Engineer: The binder covers a surface of putative internal virion protein A, from an unclassified Studiervirinae phage, where helices lie beside strands and loops. Our target sequence may be just one domain of that protein.

Target: MVKREFSIVPASIEHLREILTHLSEEDVAECTLSLGEDFRERVIEFHPQIQNMTALVSKSGITFAIGSVQPQNVVWMLTSKYVRNLSKEERRDVFKLMQGHLKSQLAIHGQLYNHVHENTVSHIKFLEAMGAEFGEKDEQGWIPFVLR

Starting 72-residue minibinder: SALEEFFERVLKIAEKYVPDPEEAEELSQEVLIFGQIIVASVEKKGEIDEKDIELLDRLAKRIEGFYKEYLK

Folding the sequences together gives this model.
């Protein structure tokens, strides 16, 4: 059984375009809530921030996630719909890789924060597994979180 | 303008959580990434429409919960 190998690399505009083309359904919904129906065009036009981004890629070059830590410790991530096709072993490898990257970012920044929508269940579960502390949900369903 | 009103609103929220005016100003400029994206899009268009205003209003309401958790 051959499993795919993964790594975290500096992102390129091509990684961003690939993720937006194959964005997970939950991220489509969350981005639509945040940025409206034209969110892909808006995100692409925000490319001056690409140098702060990293991408999770397979050895074959498929992009599975992209994210960054913005100034003032704001963290964000977008995931590909192809994440649902990972085997159990591949999911474990990806999780450990992301956990190590997060730990490295926490060592640099001290803490990381943002919010997640209550309907983005996979991201909430990921954040729980990473040890996030959650605050009160707002009227719109947004839940603030902190990673320390 | 609507953008100026948005940033003034965010500044007033930041001032609730940070007593130093310079720190409050810096915090108010560090809106969530989606806010930065909307502002950049509006600046590129040269105009702001009703959908943009609604998105920014919803974002301003989210920001207080965000600062409350961040500054715990």
């Amino acid at each position: 059984m051959v499993k795919r190998e993964f790594s975290i690399v500096p992102a390129s505009i091509e990684h961003l375009r690939e993720i937006l083309t194959h964005l997970s359904e939950e991220d489509v919904a969350e981005c639509t809530l945040s940025l409206g129906e034209d969110f892909r065009e808006r995100v692409i036009e925000f490319h001056p921030q690409i140098q702060n981004m990293t991408a999770l890629v397979s050895k074959s070059g498929i992009t599975f996630a992209i994210g960054s830590v913005q100034p003032q410790n704001v963290v964000w991530m977008l995931t590909s719909k192809y994440v649902r096709n990972l085997s159990k072993e591949e999911r474990r490898d990806v999780f450990k890789l992301m956990q190590g990257h997060l730990k490295s970012q926490l060592a640099i920044h001290g803490q990381l924060y943002n919010h997640v929508h209550e309907n983005t269940v996979s991201h909430i579960k990921f954040l729980e597994a990473m040890g996030a502390e959650f605050g009160e949900k707002d009227e719109q369903g947004w839940i603030p979180f902190v990673l320390r | 303008s609507a953008l100026e009103e948005f940033f003034e609103r965010v500044l007033k929220i930041a001032e609730k959580y940070v007593p130093d005016p310079e720190e409050a100003e810096e915090l108010s400029q560090e809106v969530l990434i989606f806010g930065q994206i909307i502002v950049a899009s509006v600046e590129k268009k040269g105009e702001i429409d009703e959908k943009d205003i609604e998105l920014l209003d919803r974002l301003a309401k989210r920001i207080e919960g965000f600062y409350k958790e961040y500054l715990k």

How do they meet?

Analyst: The structures and binding effects here are all computed, and none is measured. The binder's second helix lies against target Leu35, Arg42 and Phe46, while its third reaches target Tyr113, His115 and Trp142. Each candidate is compared with the reference, the best design so far.

Engineer: What does p.Gln36Asp/p.Ile38Asn/p.Leu55Ala do to the starting binder?

Analyst: Predicted affinity falls sharply. Binder Gln36 rests on target Phe46, and Ile38 and Leu55 on target Leu35. The candidate has no reliable placement, plausibly because charged, polar or smaller replacements cover those nonpolar groups poorly.

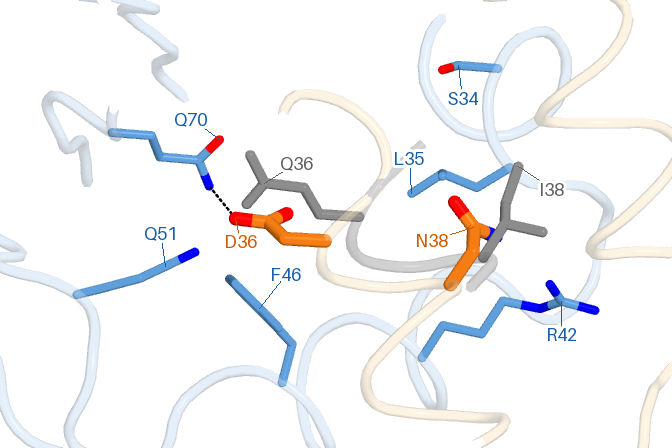
Mutations p.Gln36Asp/p.Ile38Asn near target Leu35 and Phe46, with old side chains gray, new ones orange and target residues blue. In every panel, a dashed line is a polar contact in that particular model; the text counts only contacts that most of the models share.

Engineer: And p.Ile37Leu/p.Arg62Tyr?

Analyst: There is a large fall in predicted affinity. Binder Ile37 fits against target Leu35, Arg42 and Phe46; Arg62 hydrogen-bonds to target His115 and lies against Trp142. Leucine branches differently and tyrosine lacks arginine's flexible reach, but without a trustworthy complex, either could be responsible.

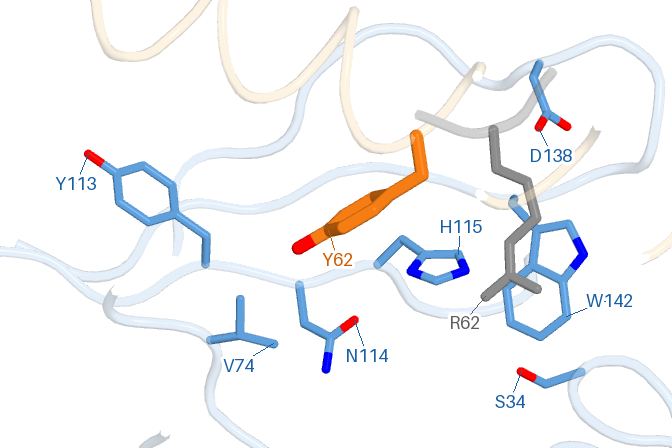
Mutation p.Arg62Tyr beside target Tyr113, His115 and Trp142.

Engineer: How does p.Ile38Glu/p.Arg62Lys/p.Tyr70Phe fare?

Analyst: Predicted affinity falls, and the binding position is uncertain. Glu38 would put charge beside target Leu35, Lys62 lacks arginine's flat, hydrogen-bonding tip, and Phe70 removes the hydroxyl from a binder ring near target Gln111 and Tyr113. Their effects cannot be separated.

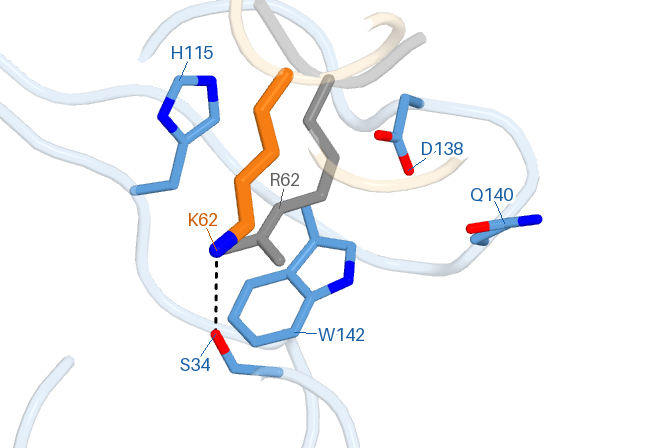
Mutation p.Arg62Lys with target His115, Asp138 and Trp142.

Engineer: What about p.Lys45Arg/p.Phe66Leu?

Analyst: Predicted affinity rises, making this the reference. Binder position 45 stays positive near target Arg42. Where Phe66 touched target Tyr113 and Asn114, Leu66 touches Tyr113 and His115, perhaps fitting the strand more easily. Binder Lys51 also gains a salt bridge to target Asp38. Neither mutation can take sole credit.

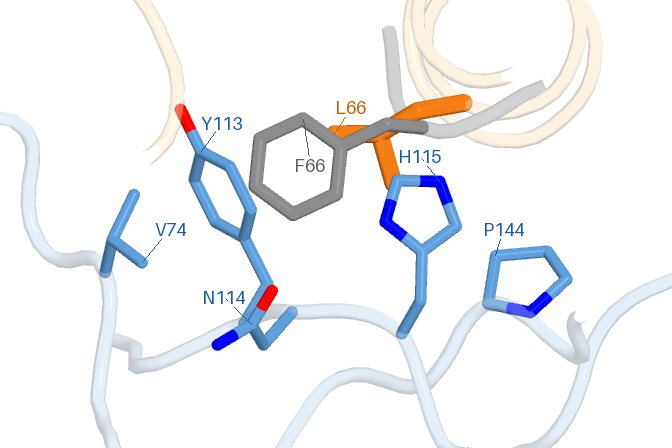
Mutation p.Phe66Leu beside target Tyr113, Asn114 and His115.

Engineer: On that reference, what comes of p.Leu55Phe/p.Lys61Ala/p.Arg62His, all in the third helix?

Analyst: Predicted affinity falls steeply, with no dependable docking. Binder Lys61 only grazes the target, so the likelier causes are a bulky Phe55 against target Leu35 or a His62 too short to reproduce arginine's contacts with target Ser34, His115 and Trp142.

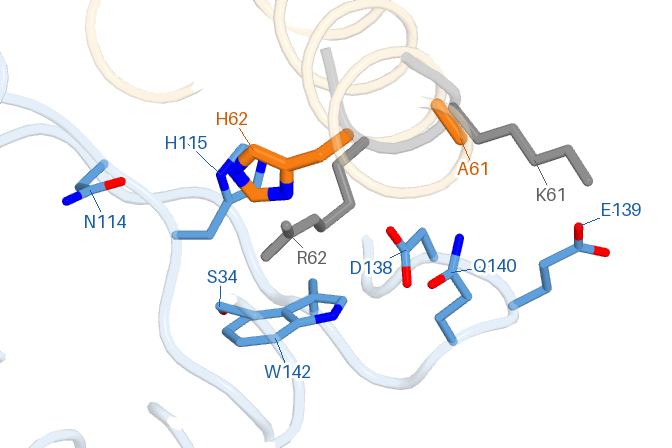
Mutations p.Lys61Ala/p.Arg62His, overlaid on the reference pose, near target His115, Glu139 and Trp142.

Engineer: What happens with p.Phe34Leu/p.Asp52Trp?

Analyst: It brings a large fall in predicted affinity. Binder Phe34 covers target Ser34 and Leu35, and Asp52 forms a salt bridge with target Arg42. The new arrangement is unresolved, but leucine offers less surface and tryptophan cannot pair charges.

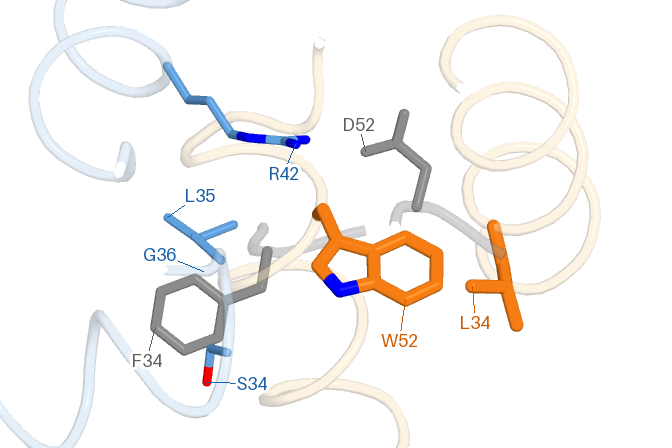
Mutations p.Phe34Leu/p.Asp52Trp, overlaid on the reference pose, near target Ser34, Leu35 and Arg42.

Engineer: And p.Leu66Lys/p.Glu69Asp?

Analyst: Predicted affinity falls far below the reference, and no convincing complex emerges. Lys66 would bring charge to where binder leucine meets target Tyr113 and His115, which may be costly. Asp69 shortens the binder's reach to target Gly135 while staying negative near Glu136.

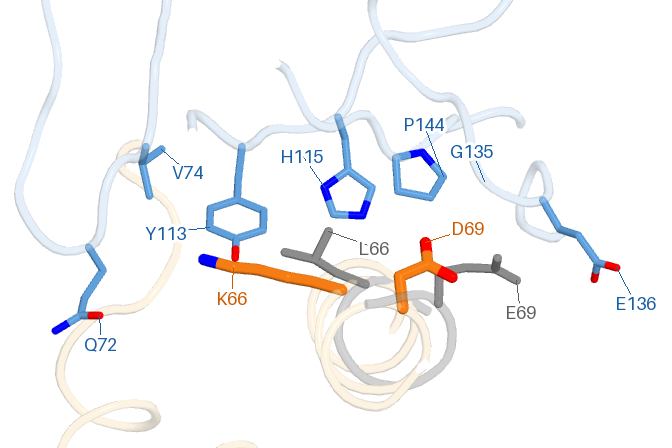
Mutations p.Leu66Lys/p.Glu69Asp with target Tyr113, His115, Gly135 and Glu136.

Engineer: How about p.Val31Asn/p.Leu55Gln/p.Arg58Thr?

Analyst: The fall in predicted affinity is large, and the placement unreliable. Binder Val31 only brushes target Gln72, but Leu55 covers target Leu35 and Arg58 lies along target Gln140. Small, bulky and polar replacements at 55 have now all accompanied losses, suggesting a need for leucine's shape, though none appears alone.

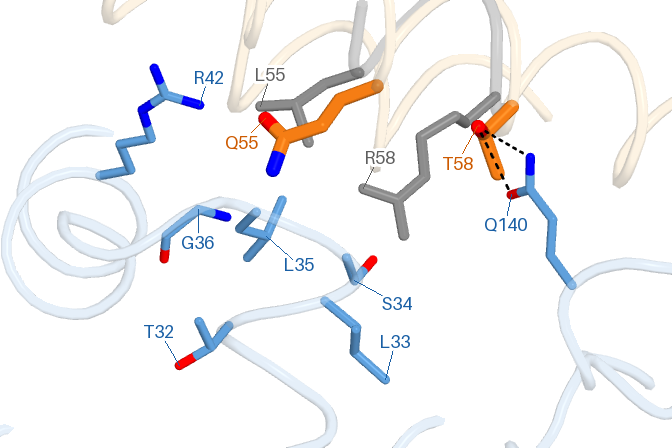
Mutations p.Leu55Gln/p.Arg58Thr near target Leu35 and Gln140.

Engineer: What does p.Glu30Ala/p.Ala40Val do in the second helix?

Analyst: Predicted affinity rises, and both mutations join the reference. Binder Glu30 touched target Gln72; Ala30 meets Pro71 too. Val40 keeps alanine's contact with target Phe46 while offering more nonpolar surface. Binder Ser41 also gains a hydrogen bond to target Arg42, although the Lys51 salt bridge goes. Closer packing may explain the joint benefit.

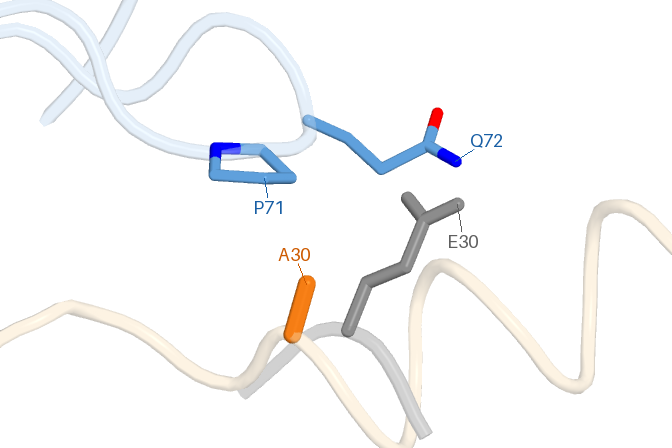
Mutation p.Glu30Ala beside target Pro71 and Gln72.

Engineer: What follows from p.Ile37Pro/p.Tyr70Phe?

Analyst: Predicted affinity falls. Binder Pro37 keeps isoleucine's partners, target Leu35, Arg42 and Phe46, but the binder shifts. Its Tyr70 hydrogen-bonded to target Asn73 and Gln111; Phe70 instead settles among target Phe134, Pro144, Phe145 and Val146. Lost hydrogen bonds, or helix strain from proline, may outweigh that packing.

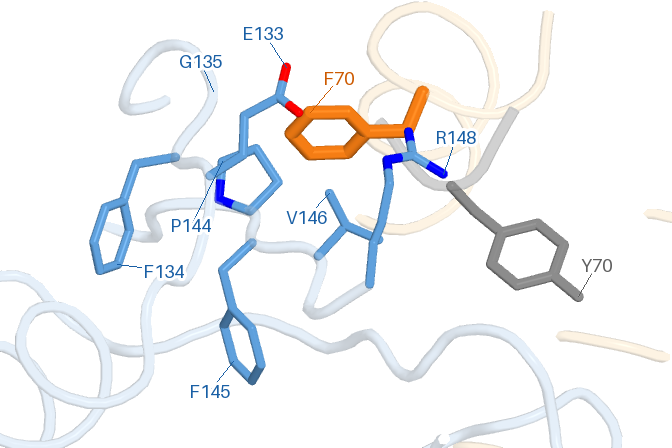
Mutation p.Tyr70Phe with target Phe134, Pro144, Phe145 and Val146.

Engineer: And p.Ser41Ala/p.Leu66Tyr?

Analyst: Predicted affinity is about level, so the reference stays. Binder Ala41 cannot make serine's hydrogen bond to target Arg42, and Tyr66 keeps only Pro144 from leucine's patch of target Tyr113, Asn114, His115 and Pro144. The binder moves, bringing its Phe34 against target Tyr113 and its Gln36 into a hydrogen bond with target Gln70, which may compensate.

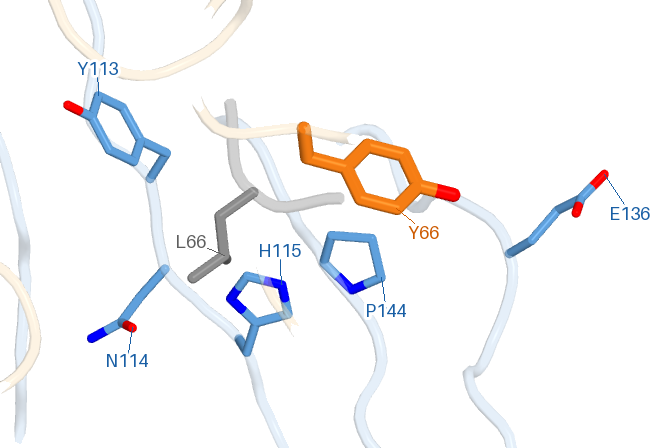
Mutation p.Leu66Tyr near target Tyr113, His115 and Pro144.

Engineer: What is the result of p.Leu32Met/p.Arg62Tyr?

Analyst: Predicted affinity falls heavily, with no credible pose. Binder Leu32 touches target Val74, and methionine is a fairly mild substitute. Suspicion rests more on losing binder Arg62 against target His115 and Trp142, since every candidate replacing it fares worse, though always with other mutations.

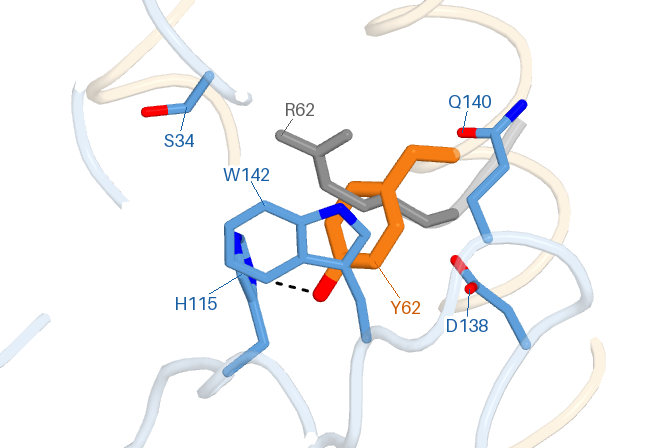
Mutation p.Arg62Tyr with target His115, Gln140 and Trp142.

Engineer: How does p.Leu27Val/p.Gln36Asp/p.Asp52Asn compare?

Analyst: Predicted affinity shows a large fall. Binder position 27 remains peripheral, Asp36 still meets target Phe46, and Asn52 reduces the salt bridge with target Arg42 to a hydrogen bond. A carboxylate against an aromatic ring and the lost charge pair are plausible costs, despite new salt bridges from binder Arg45.

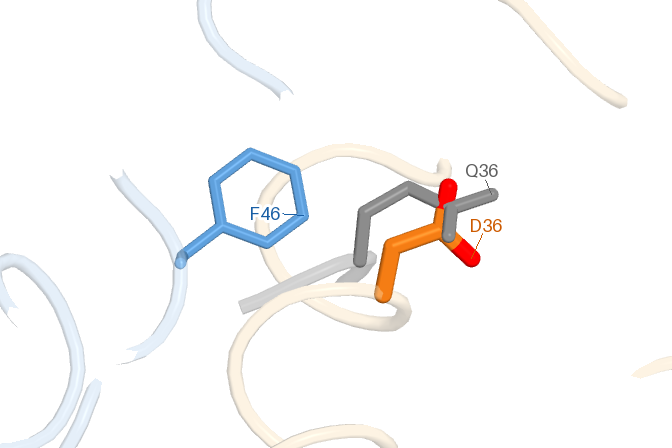
Mutation p.Gln36Asp beside target Phe46.

Engineer: What about p.Lys51Ile/p.Tyr70Phe?

Analyst: Here predicted affinity falls. Binder Lys51 scarcely reached target Gly36, and isoleucine makes no lasting contact. Phe70 gives up tyrosine's hydrogen bonds for target Gly135, Pro144 and Val146, while binder Glu69 loses its packing on target Phe145 and Val146. The ring may simply displace its neighbor here.

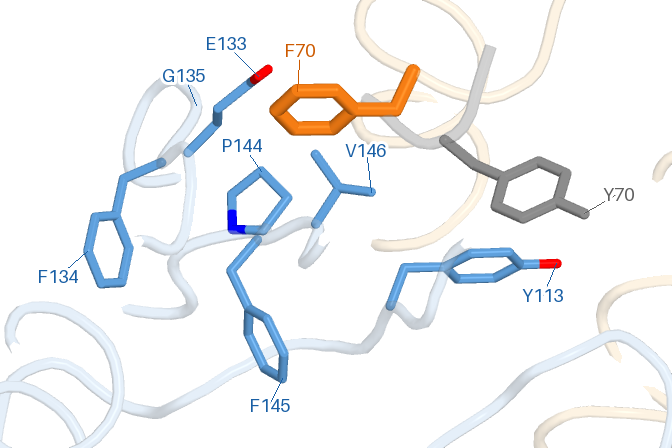
Mutation p.Tyr70Phe near target Gly135, Pro144 and Val146.

Engineer: And p.Arg58Phe/p.Lys72Asp?

Analyst: Predicted affinity falls below the reference. Binder Phe58 still lies on target Gln140, but the backbone hydrogen bond there is gone. At the binder's tail, Asp72 loses lysine's faint touch on target Arg148. Binder Ile33 also leaves target Phe46 and Gln70 for Gln72. These exchanges do not clearly explain the loss.

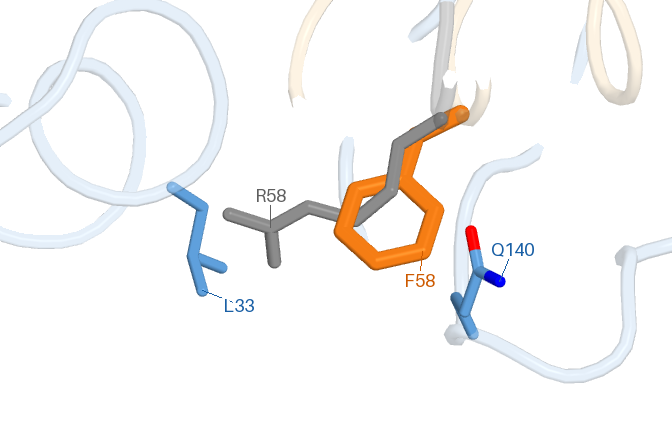
Mutation p.Arg58Phe with target Leu33 and Gln140.

Engineer: What does p.Gln36Gly/p.Ile37Pro/p.Tyr70Phe do?

Analyst: Predicted affinity rises, and this becomes the reference. Binder Gly36 largely gives up glutamine's contact with target Phe46, while Pro37 retains target Leu35, Arg42 and Phe46. The binder shifts, its Phe34 reaches target Tyr113, and its Phe70 moves to the patch around target Phe134 and Val146, with a backbone hydrogen bond to Arg148. The same proline and phenylalanine lowered predicted affinity without Gly36, so glycine makes the difference in this combination. Its flexibility may let the helix accommodate proline.

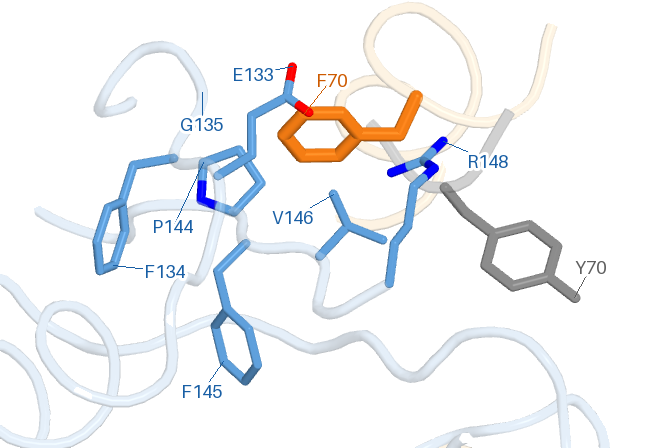
Mutation p.Tyr70Phe among target Phe134, Pro144, Val146 and Arg148.

Engineer: Which design is best overall?

Analyst: That last candidate, carrying p.Glu30Ala/p.Gln36Gly/p.Ile37Pro/p.Ala40Val/p.Lys45Arg/p.Phe66Leu/p.Tyr70Phe. Its predicted affinity is far above the start, and its interface is confidently modelled.

Final binder: SALEEFFERVLKIAEKYVPDPEEAEELSQAVLIFGGPIVVSVEKRGEIDEKDIELLDRLAKRIEGLYKEFLK

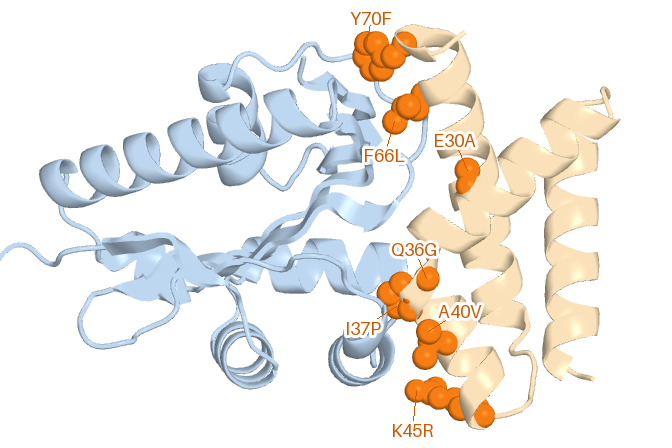
The whole final complex, with the target pale blue, the binder pale orange and side chains that differ from the start as orange spheres.

Engineer: So what does this target want from a binder?

Analyst: The predictions favor nonpolar cover for target Leu35 and Phe46, supplied by binder Pro37, Ile38, Val40 and Leu55, with Asp52 pairing with target Arg42. Along the target's strands, they favor binder Phe34 and Leu66 against Tyr113, and the long Arg62 against His115 and Trp142. Binder Phe70 suits the target's Phe134 and Val146 patch, but is favored only alongside Gly36 and Pro37, so keep those three together.

They argue against aspartate at binder position 36, polar side chains at 38, lysine at 66, and replacing Asp52, Leu55, Arg58 or Arg62. Those warnings come from combined mutations, so each is an inference.